# Reading a minibinder interface on a DUF1643 protein

The target was a DUF1643 domain-containing protein from Dolichocephalovirinae.

Target sequence: MTAITSHAILSEENPPLYRYWLERVWDDALPVMVWVMLNPSTADHTVNDPTILACMDFARRNGCGSIAVVNLYGFRSPHPKVMKAAKDPIGDLTYDHLQKAMRMVKDRPGSLAICGWGNGDFNYMALGLRRHAQDAGVTLHCFGVTKDGSPKHPLARGLHRIPRDTPPQPYTIV

Starting binder sequence: MGPFSEKNQKEFMKSVINQIKDYLKQGQVEAAKSLVEEVKPYFSEKNYEKLKKEARKAYEEYLKSQ

Here is the predicted structure of the unmutated complex.
Amino acid sequence: MTAITSHAILSEENPPLYRYWLERVWDDALPVMVWVMLNPSTADHTVNDPTILACMDFARRNGCGSIAVVNLYGFRSPHPKVMKAAKDPIGDLTYDHLQKAMRMVKDRPGSLAICGWGNGDFNYMALGLRRHAQDAGVTLHCFGVTKDGSPKHPLARGLHRIPRDTPPQPYTIV
Amino acid sequence: MGPFSEKNQKEFMKSVINQIKDYLKQGQVEAAKSLVEEVKPYFSEKNYEKLKKEARKAYEEYLKSQ
């Protein structure tokens, strides 16, 4: 197993209130799979996070050598309701990192931008992602959609479970 | 939820205007109007007035292109 390089960009509070960027690199010669998620959890962003492990597994299966995780909201919480009730659920650098992620996908042939924020009405925050993807000329993808048209979370359960060999499909934010 | 931070209101406004222009290109005038109304809570009064002005400008440009 090749060593995995890990990197995160967090806000300066102690403990940090926001995470703007998380990456894992196991082969820097291969494309990146960017994951756009809802918001970061407060759990340690290290290797044992089940969501991050799932994102890495999808990336390996699709010929990528790294993941970069960005979010619609930068506020760290395991509970979306707590995040949405925060005074500032977005954080100052969230849009900057959405833009950076889209540029990274565009600049690295074979890379993918995967939407995975799960069920719910998050269309307003997704407008920033939509703008930056359009500006970069990046087609967004997902591994499936929920009944309401949201892109499936990598750990989706039950009816929304993503079979392991599911290919990514183009995704249009409505 | 109250208004976003000043920095994020400016970025969000760009994204909302982008979506309004896309709706207008597709002839979806009512969707564009609904979006302007729906996003009001996220802006200060001053920035919401700016958004409405930019949305009207986009609409006038759309009409000229018809």

Nothing here was measured; every structure and every effect on binding was predicted.

## The first helix against target L127 and R131

Trial 1 combined S15→E and L35→M. In the binder's first helix, S15 touched target L127 and hydrogen-bonded to R131; in its second, L35 lay against target Y124 and L127. The pair was predicted to weaken binding greatly. No reliable complex emerged, so neither substitution could be singled out.

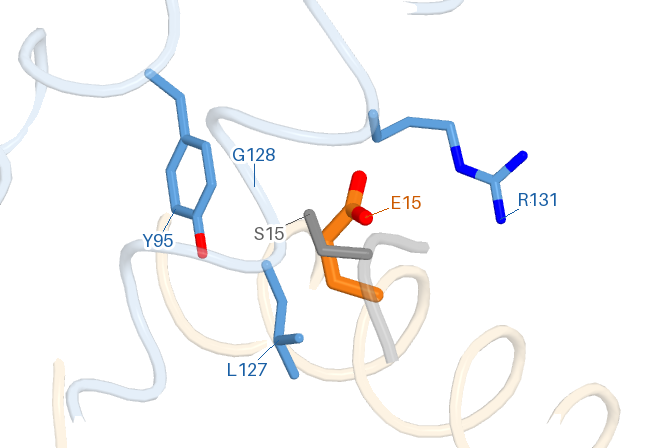
S15→E near target Y95, L127, G128 and R131, with the old side chain gray, the new one orange and target residues blue. These views use one predicted model apiece and draw its polar contacts as dashes; some don't hold up in repeat predictions, and the text doesn't count them.

Trial 2 made Q19→R, L35→Q and E38→A. Binder Q19 touched target L127 and hydrogen-bonded to R130, L35 covered target Y124 and L127, and E38 hydrogen-bonded to target Y124. The predicted effect was strongly unfavorable, and the binder found no convincing position. Repulsion from target R130 or poorer contact with Y124 may have contributed.

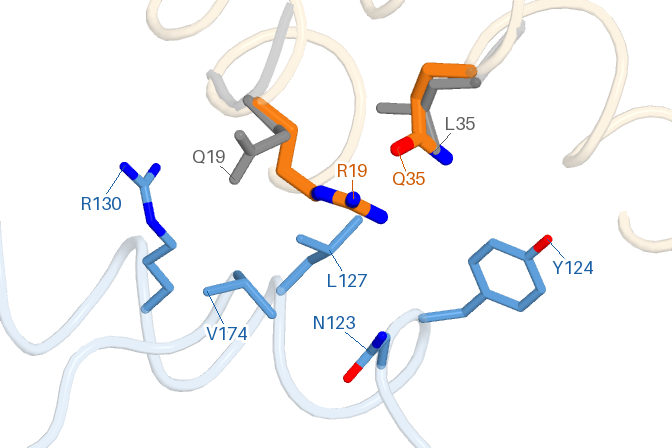
Q19→R and L35→Q, laid onto the earlier pose near target Y124, L127 and R130.

Trial 3 introduced K14→T, Q19→E and L35→W, replacing residues that met target R131, L127/R130 and Y124/L127, respectively. The modelled complex was much weaker, and its geometry uncertain. Tryptophan may have been too bulky, but L35 was never changed alone.

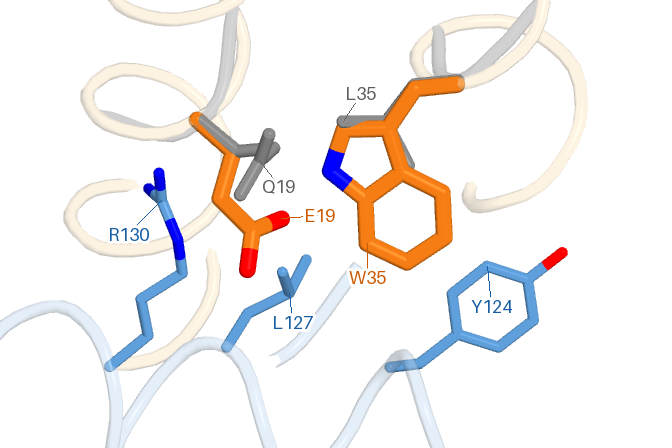
Q19→E and L35→W, laid onto the earlier pose near target Y124, L127 and R130.

Trial 4 made only S15→D, at the serine touching target L127 and R131. This was predicted to strengthen binding, and the variant became the current lead. D15 kept the L127 contact, formed a salt bridge with target R131, and hydrogen-bonded to target Y95 and the G128 backbone. A short carboxylate apparently suited this spot, pairing with the arginine while reaching nearby polar groups.

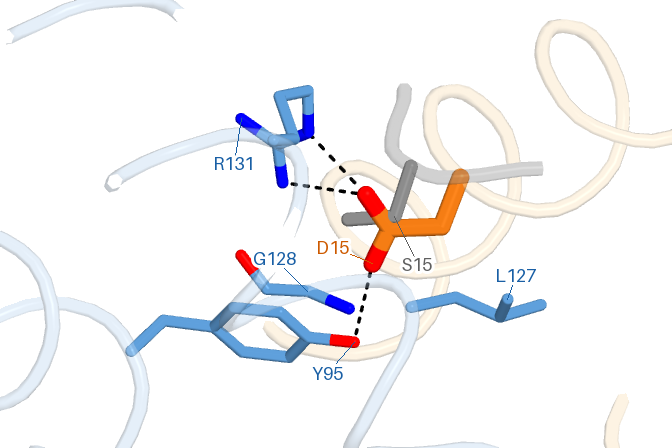
S15→D among target Y95, L127, G128 and R131.

## Around target Y95, Y124 and the nearby loop

Trial 5 tested F12→W, where the first-helix phenylalanine rested on target Y124. The computed effect was strongly unfavorable. Yet W12 touched target Y95, Y124 and M125 and hydrogen-bonded to the Y124 backbone. Binder N8 lost its contact with target Y95, suggesting that the larger ring gained contacts at its neighbors' expense.

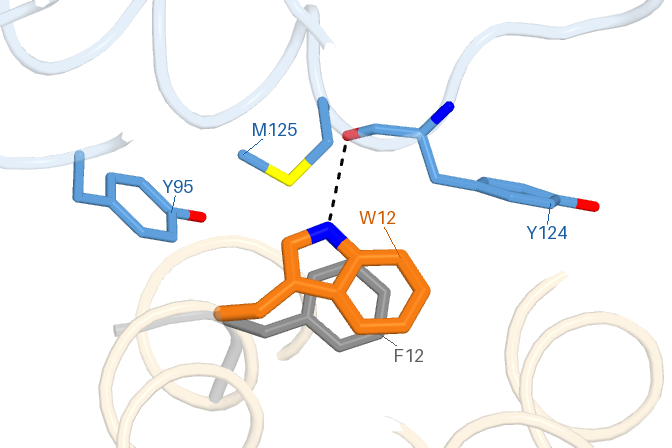
F12→W beside target Y95, Y124 and M125.

Trial 6 combined S5→R, K7→Y and Q19→E. Binder loop residue S5 hydrogen-bonded to target D92, K7 engaged the D92 backbone and formed a salt bridge with target D96, and Q19 met target L127 and R130. The predicted complex was far weaker. Without a dependable structure, the cause remained open.

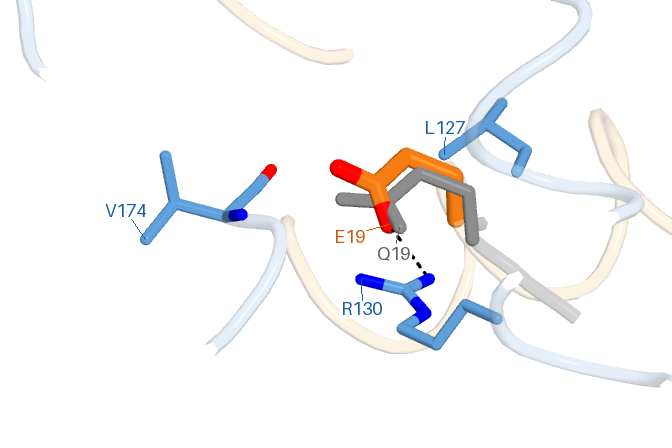
Q19→E near target L127, R130 and V174.

Trial 7 made N8→H, E11→K and Y42→L. Binder N8 contacted target I90, Y95 and the G91 backbone; E11 touched target Y95 and paired with R131; Y42 lay on target Y124. Together they were predicted to weaken binding sharply. H8 lost the Y95 contact, K11 lost the salt bridge, and L42 only grazed Y124. Reversing a charge beside target R131 was one plausible cost.

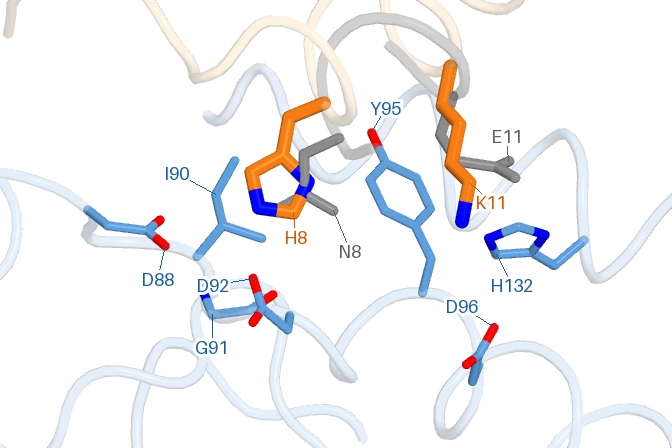
N8→H and E11→K near target I90, G91, D92 and Y95.

Trial 8 introduced G2→K and S44→T at binder loop positions with no lasting target contact. The predicted effect was favorable, and both substitutions joined D15 in the current lead. Neither new residue steadily touched the target, although binder D15 gained packing against target Y95 and G128, and binder K7 lost its salt bridge. The contacts offered no direct explanation.

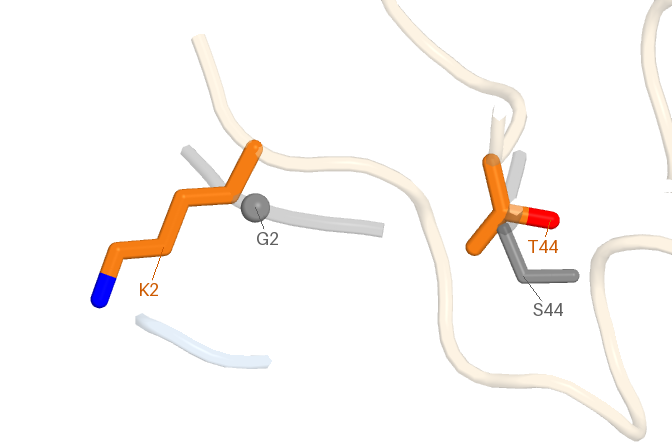
G2→K and S44→T, with no target residue close enough to draw.

## The target helix from Y124 to Q134

Trial 9 combined D15→S, Q19→M and Y42→F. Binder D15 engaged target Y95, L127, G128 and R131, Q19 met target L127 and R130, and Y42 touched target Y124. The modelled complex was weaker. S15 kept only the L127 contact and a hydrogen bond to R131, M19 reached target V174 but gave up the R130 hydrogen bond, and F42 stayed on Y124. Given trial 4, losing the aspartate probably mattered.

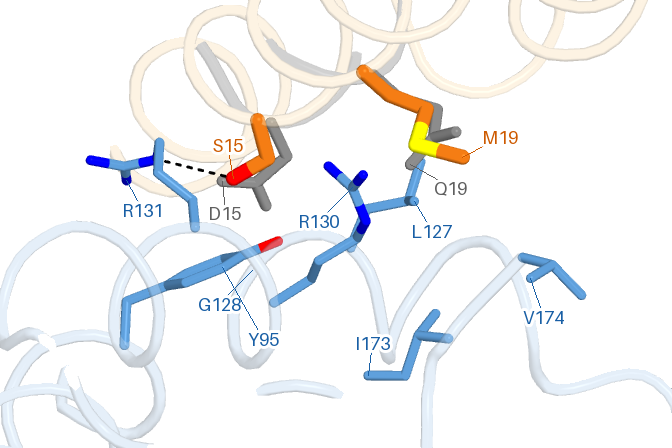
D15→S and Q19→M near target Y95, L127, R130, R131 and V174.

Trial 10 tested N18→S, at a first-helix asparagine that touched target R131 and hydrogen-bonded to Q134. The substitution was predicted to weaken binding. Serine kept both interactions, so the contacts did not explain the decline.

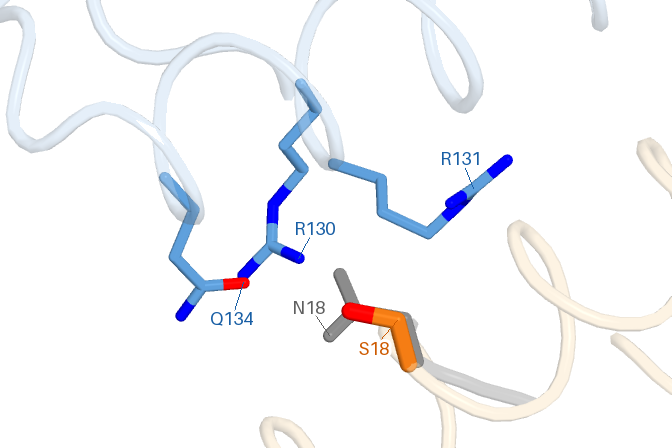
N18→S beside target R130, R131 and Q134.

Trial 11 isolated Y42→F, where the second-helix tyrosine leaned on target Y124. The predicted effect was about neutral, and the current lead kept Y42. Phenylalanine made the same contact, suggesting that the hydroxyl contributed little.

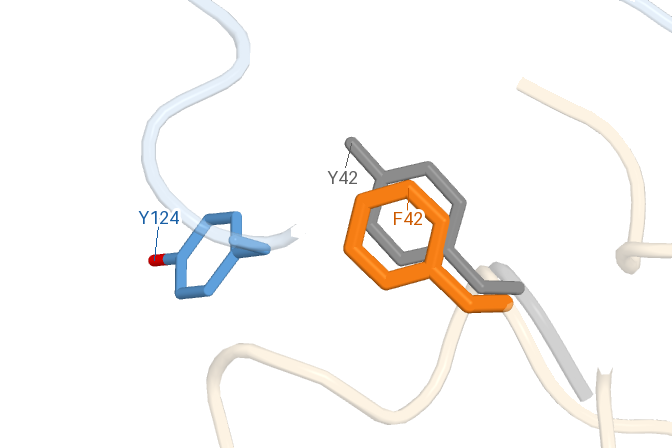
Y42→F beside target Y124.

Trial 12 made Q19→L alone, replacing the glutamine that touched target L127 and R130 and hydrogen-bonded to the latter. The computed complex was weaker. L19 touched only L127, and binder D15 lost its target Y95 contacts and its packing on G128. In this background, leucine apparently did not repay those losses.

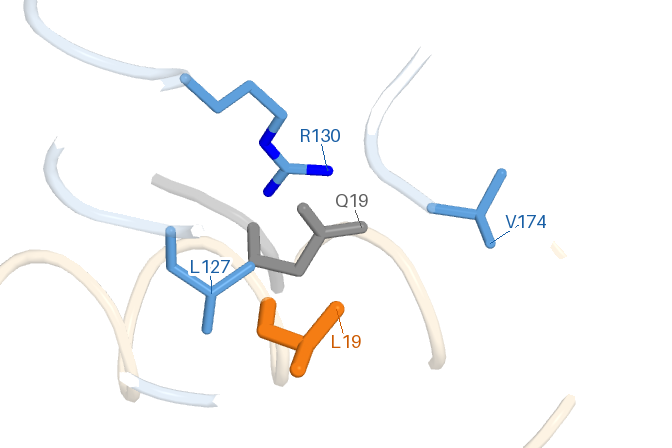
Q19→L near target L127, R130 and V174.

Trial 13 paired N18→Q with Q19→L, changing the residues facing target R131/Q134 and L127/R130. The pair was predicted to weaken binding greatly. Q18 made no stable contact, L19 touched only L127, and binder D15 again lost hold of target Y95. Comparison with trial 12 suggested an added cost from the longer amide at position 18.

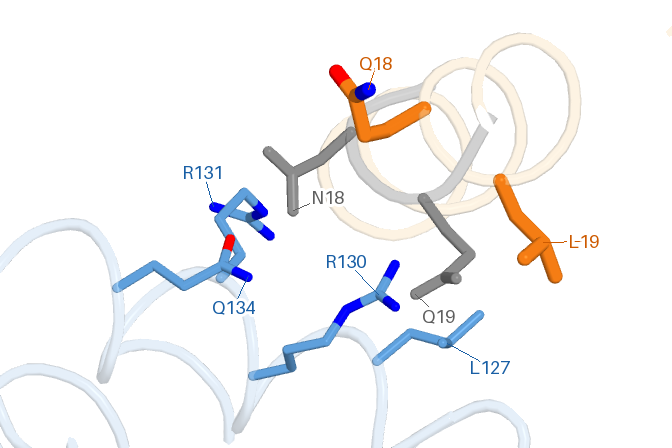
N18→Q and Q19→L near target L127, R130, R131 and Q134.

Trial 14 combined D15→S and N18→S. Both old residues contacted target R131, with D15 also reaching target Y95, L127 and G128, and N18 reaching target Q134. The predicted effect was strongly unfavorable. S18 preserved its contacts, but S15 lost Y95, G128 and the salt bridge. The steeper decline than with N18→S alone again pointed to the aspartate's value.

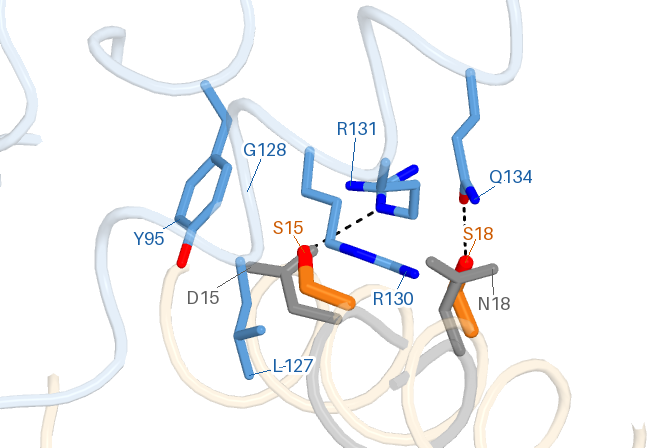
D15→S and N18→S near target Y95, G128, R131 and Q134.

## The binder's N-terminal loop and first helix

Trial 15 introduced S5→T, K10→L and Q19→L. Binder S5 and K10 had no persistent target contacts, while Q19 met target L127 and R130. The modelled complex was tighter, and all three entered the current lead. T5 touched target D88, L10 made no steady contact, and L19 lay against target L127 and V174. Binder K2 now also reached target K87 and the A86 backbone. Since Q19→L alone had been unfavorable, the gain presumably depended on one or both of its companions, perhaps through better seating of the binder's loop.

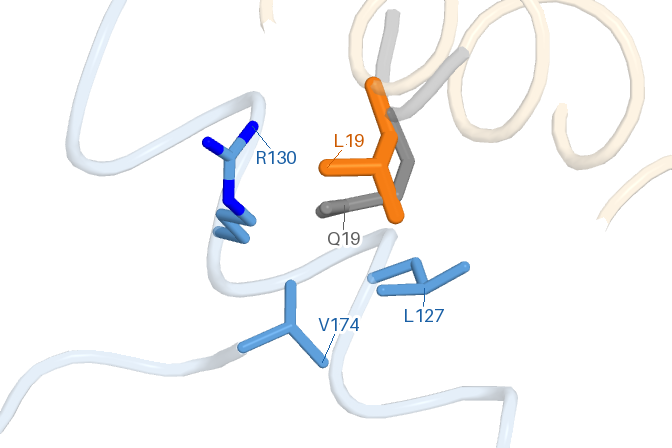
Q19→L beside target L127, R130 and V174.

Trial 16 made K14→W and D22→N. Binder K14 lay along target R131, while D22 formed a salt bridge with target R130 and hydrogen-bonded to Q134. The pair was predicted to weaken binding severely, and the binder could not be placed reliably. Either the lost charge or the added bulk could have been responsible.

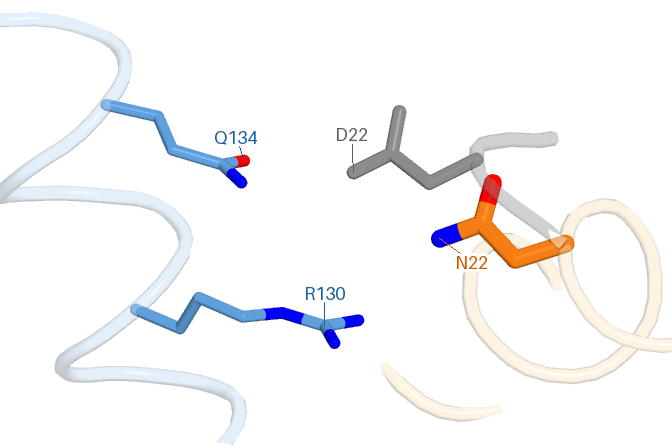
D22→N near target R130 and Q134.

Trial 17 combined K2→Y, F12→T and L19→W. Binder K2 contacted target K87 and the A85 and A86 backbone, F12 met target Y95 and Y124, and L19 touched target L127 and V174. The computed effect was strongly unfavorable, with no trustworthy arrangement of the complex. Three parts of the interface had changed at once, leaving the cause unresolved.

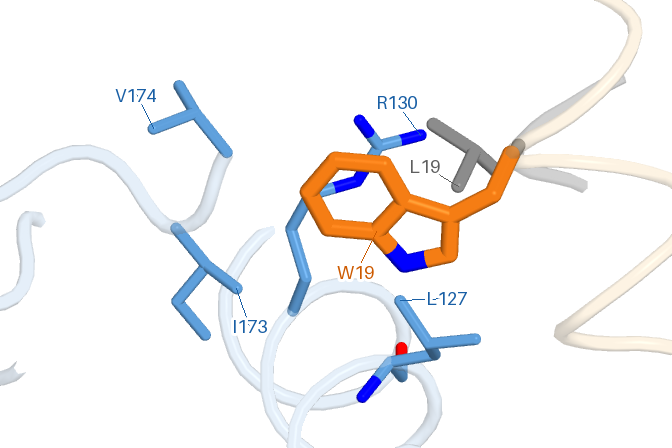
L19→W near target L127, R130, I173 and V174.

Trial 18 tested E11→I, removing the glutamate that touched target Y95 and formed a salt bridge with R131. The predicted complex was much weaker. I11 still touched Y95 but could not pair with the arginine, and binder N8 and F12 lost hydrogen bonds to target G91 and Y95, respectively. Nonpolar contact apparently could not replace the acid.

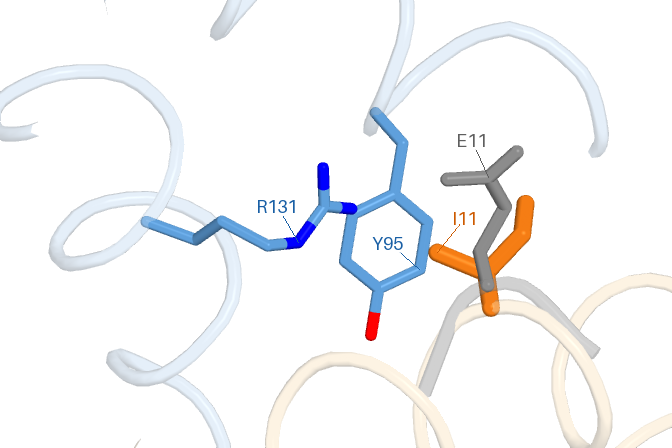
E11→I beside target Y95 and R131.

Trial 19 made K2→G, N18→Q and L19→Q, at residues contacting target A85–K87, R131/Q134 and L127/V174, respectively. The set was predicted to weaken binding greatly. G2 lost the loop contacts, Q18 kept both partners this time, and Q19 traded V174 for R130. Releasing the target loop may have hurt, though glutamine at 18 had also fared poorly in trial 13.

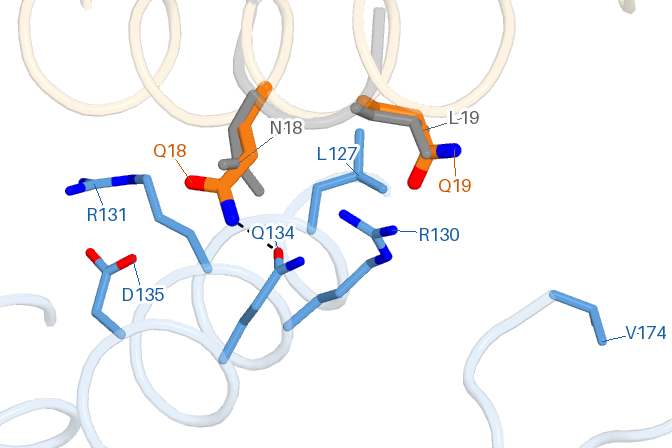
N18→Q and L19→Q near target L127, R130, R131, Q134 and V174.

## The whole interface

The best design came from trial 15 and carried G2→K, S5→T, K10→L, S15→D, Q19→L and S44→T. It was predicted to bind far better than the starting design, with a confidently modelled interface.

Final sequence: MKPFTEKNQLEFMKDVINLIKDYLKQGQVEAAKSLVEEVKPYFTEKNYEKLKKEARKAYEEYLKSQ

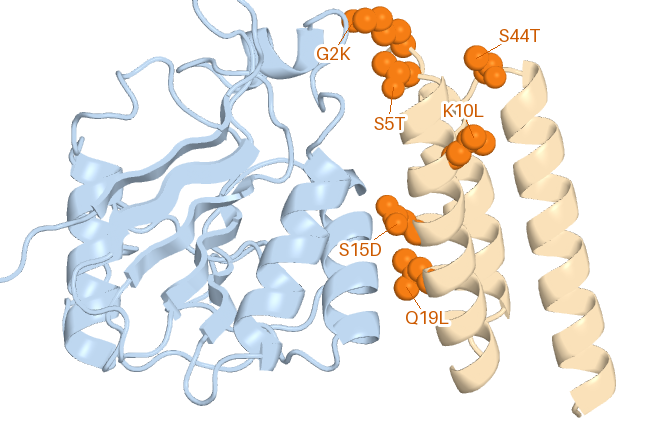
The final complex, with the target pale blue, the binder pale orange and side chains that differ from the start as orange spheres.

The predictions favored a first helix that presented acids to the target's arginines: binder E11 and D15 to R131, and binder D22 to R130. Single substitutions supported the first two, while D22 was changed only in a pair. Aspartate at 15 also reached target Y95 and G128. Nearby, the predictions preferred asparagine at binder position 18, facing target R131 and Q134, over serine or glutamine.

Around target Y124, the favored design placed binder F12, E38, V39 and Y42, with phenylalanine serving about equally at 42. Binder K2, F4, T5, K7 and N8 followed the target from A85 to D92, mixing packing with hydrogen bonds to its backbone. Leucine at binder position 19, against target L127 and V174, was favored only alongside T5 and L10.

The predictions argued most clearly against removing the acids at binder positions 11 and 15 or enlarging F12 to tryptophan, even though that larger ring touched more of the target.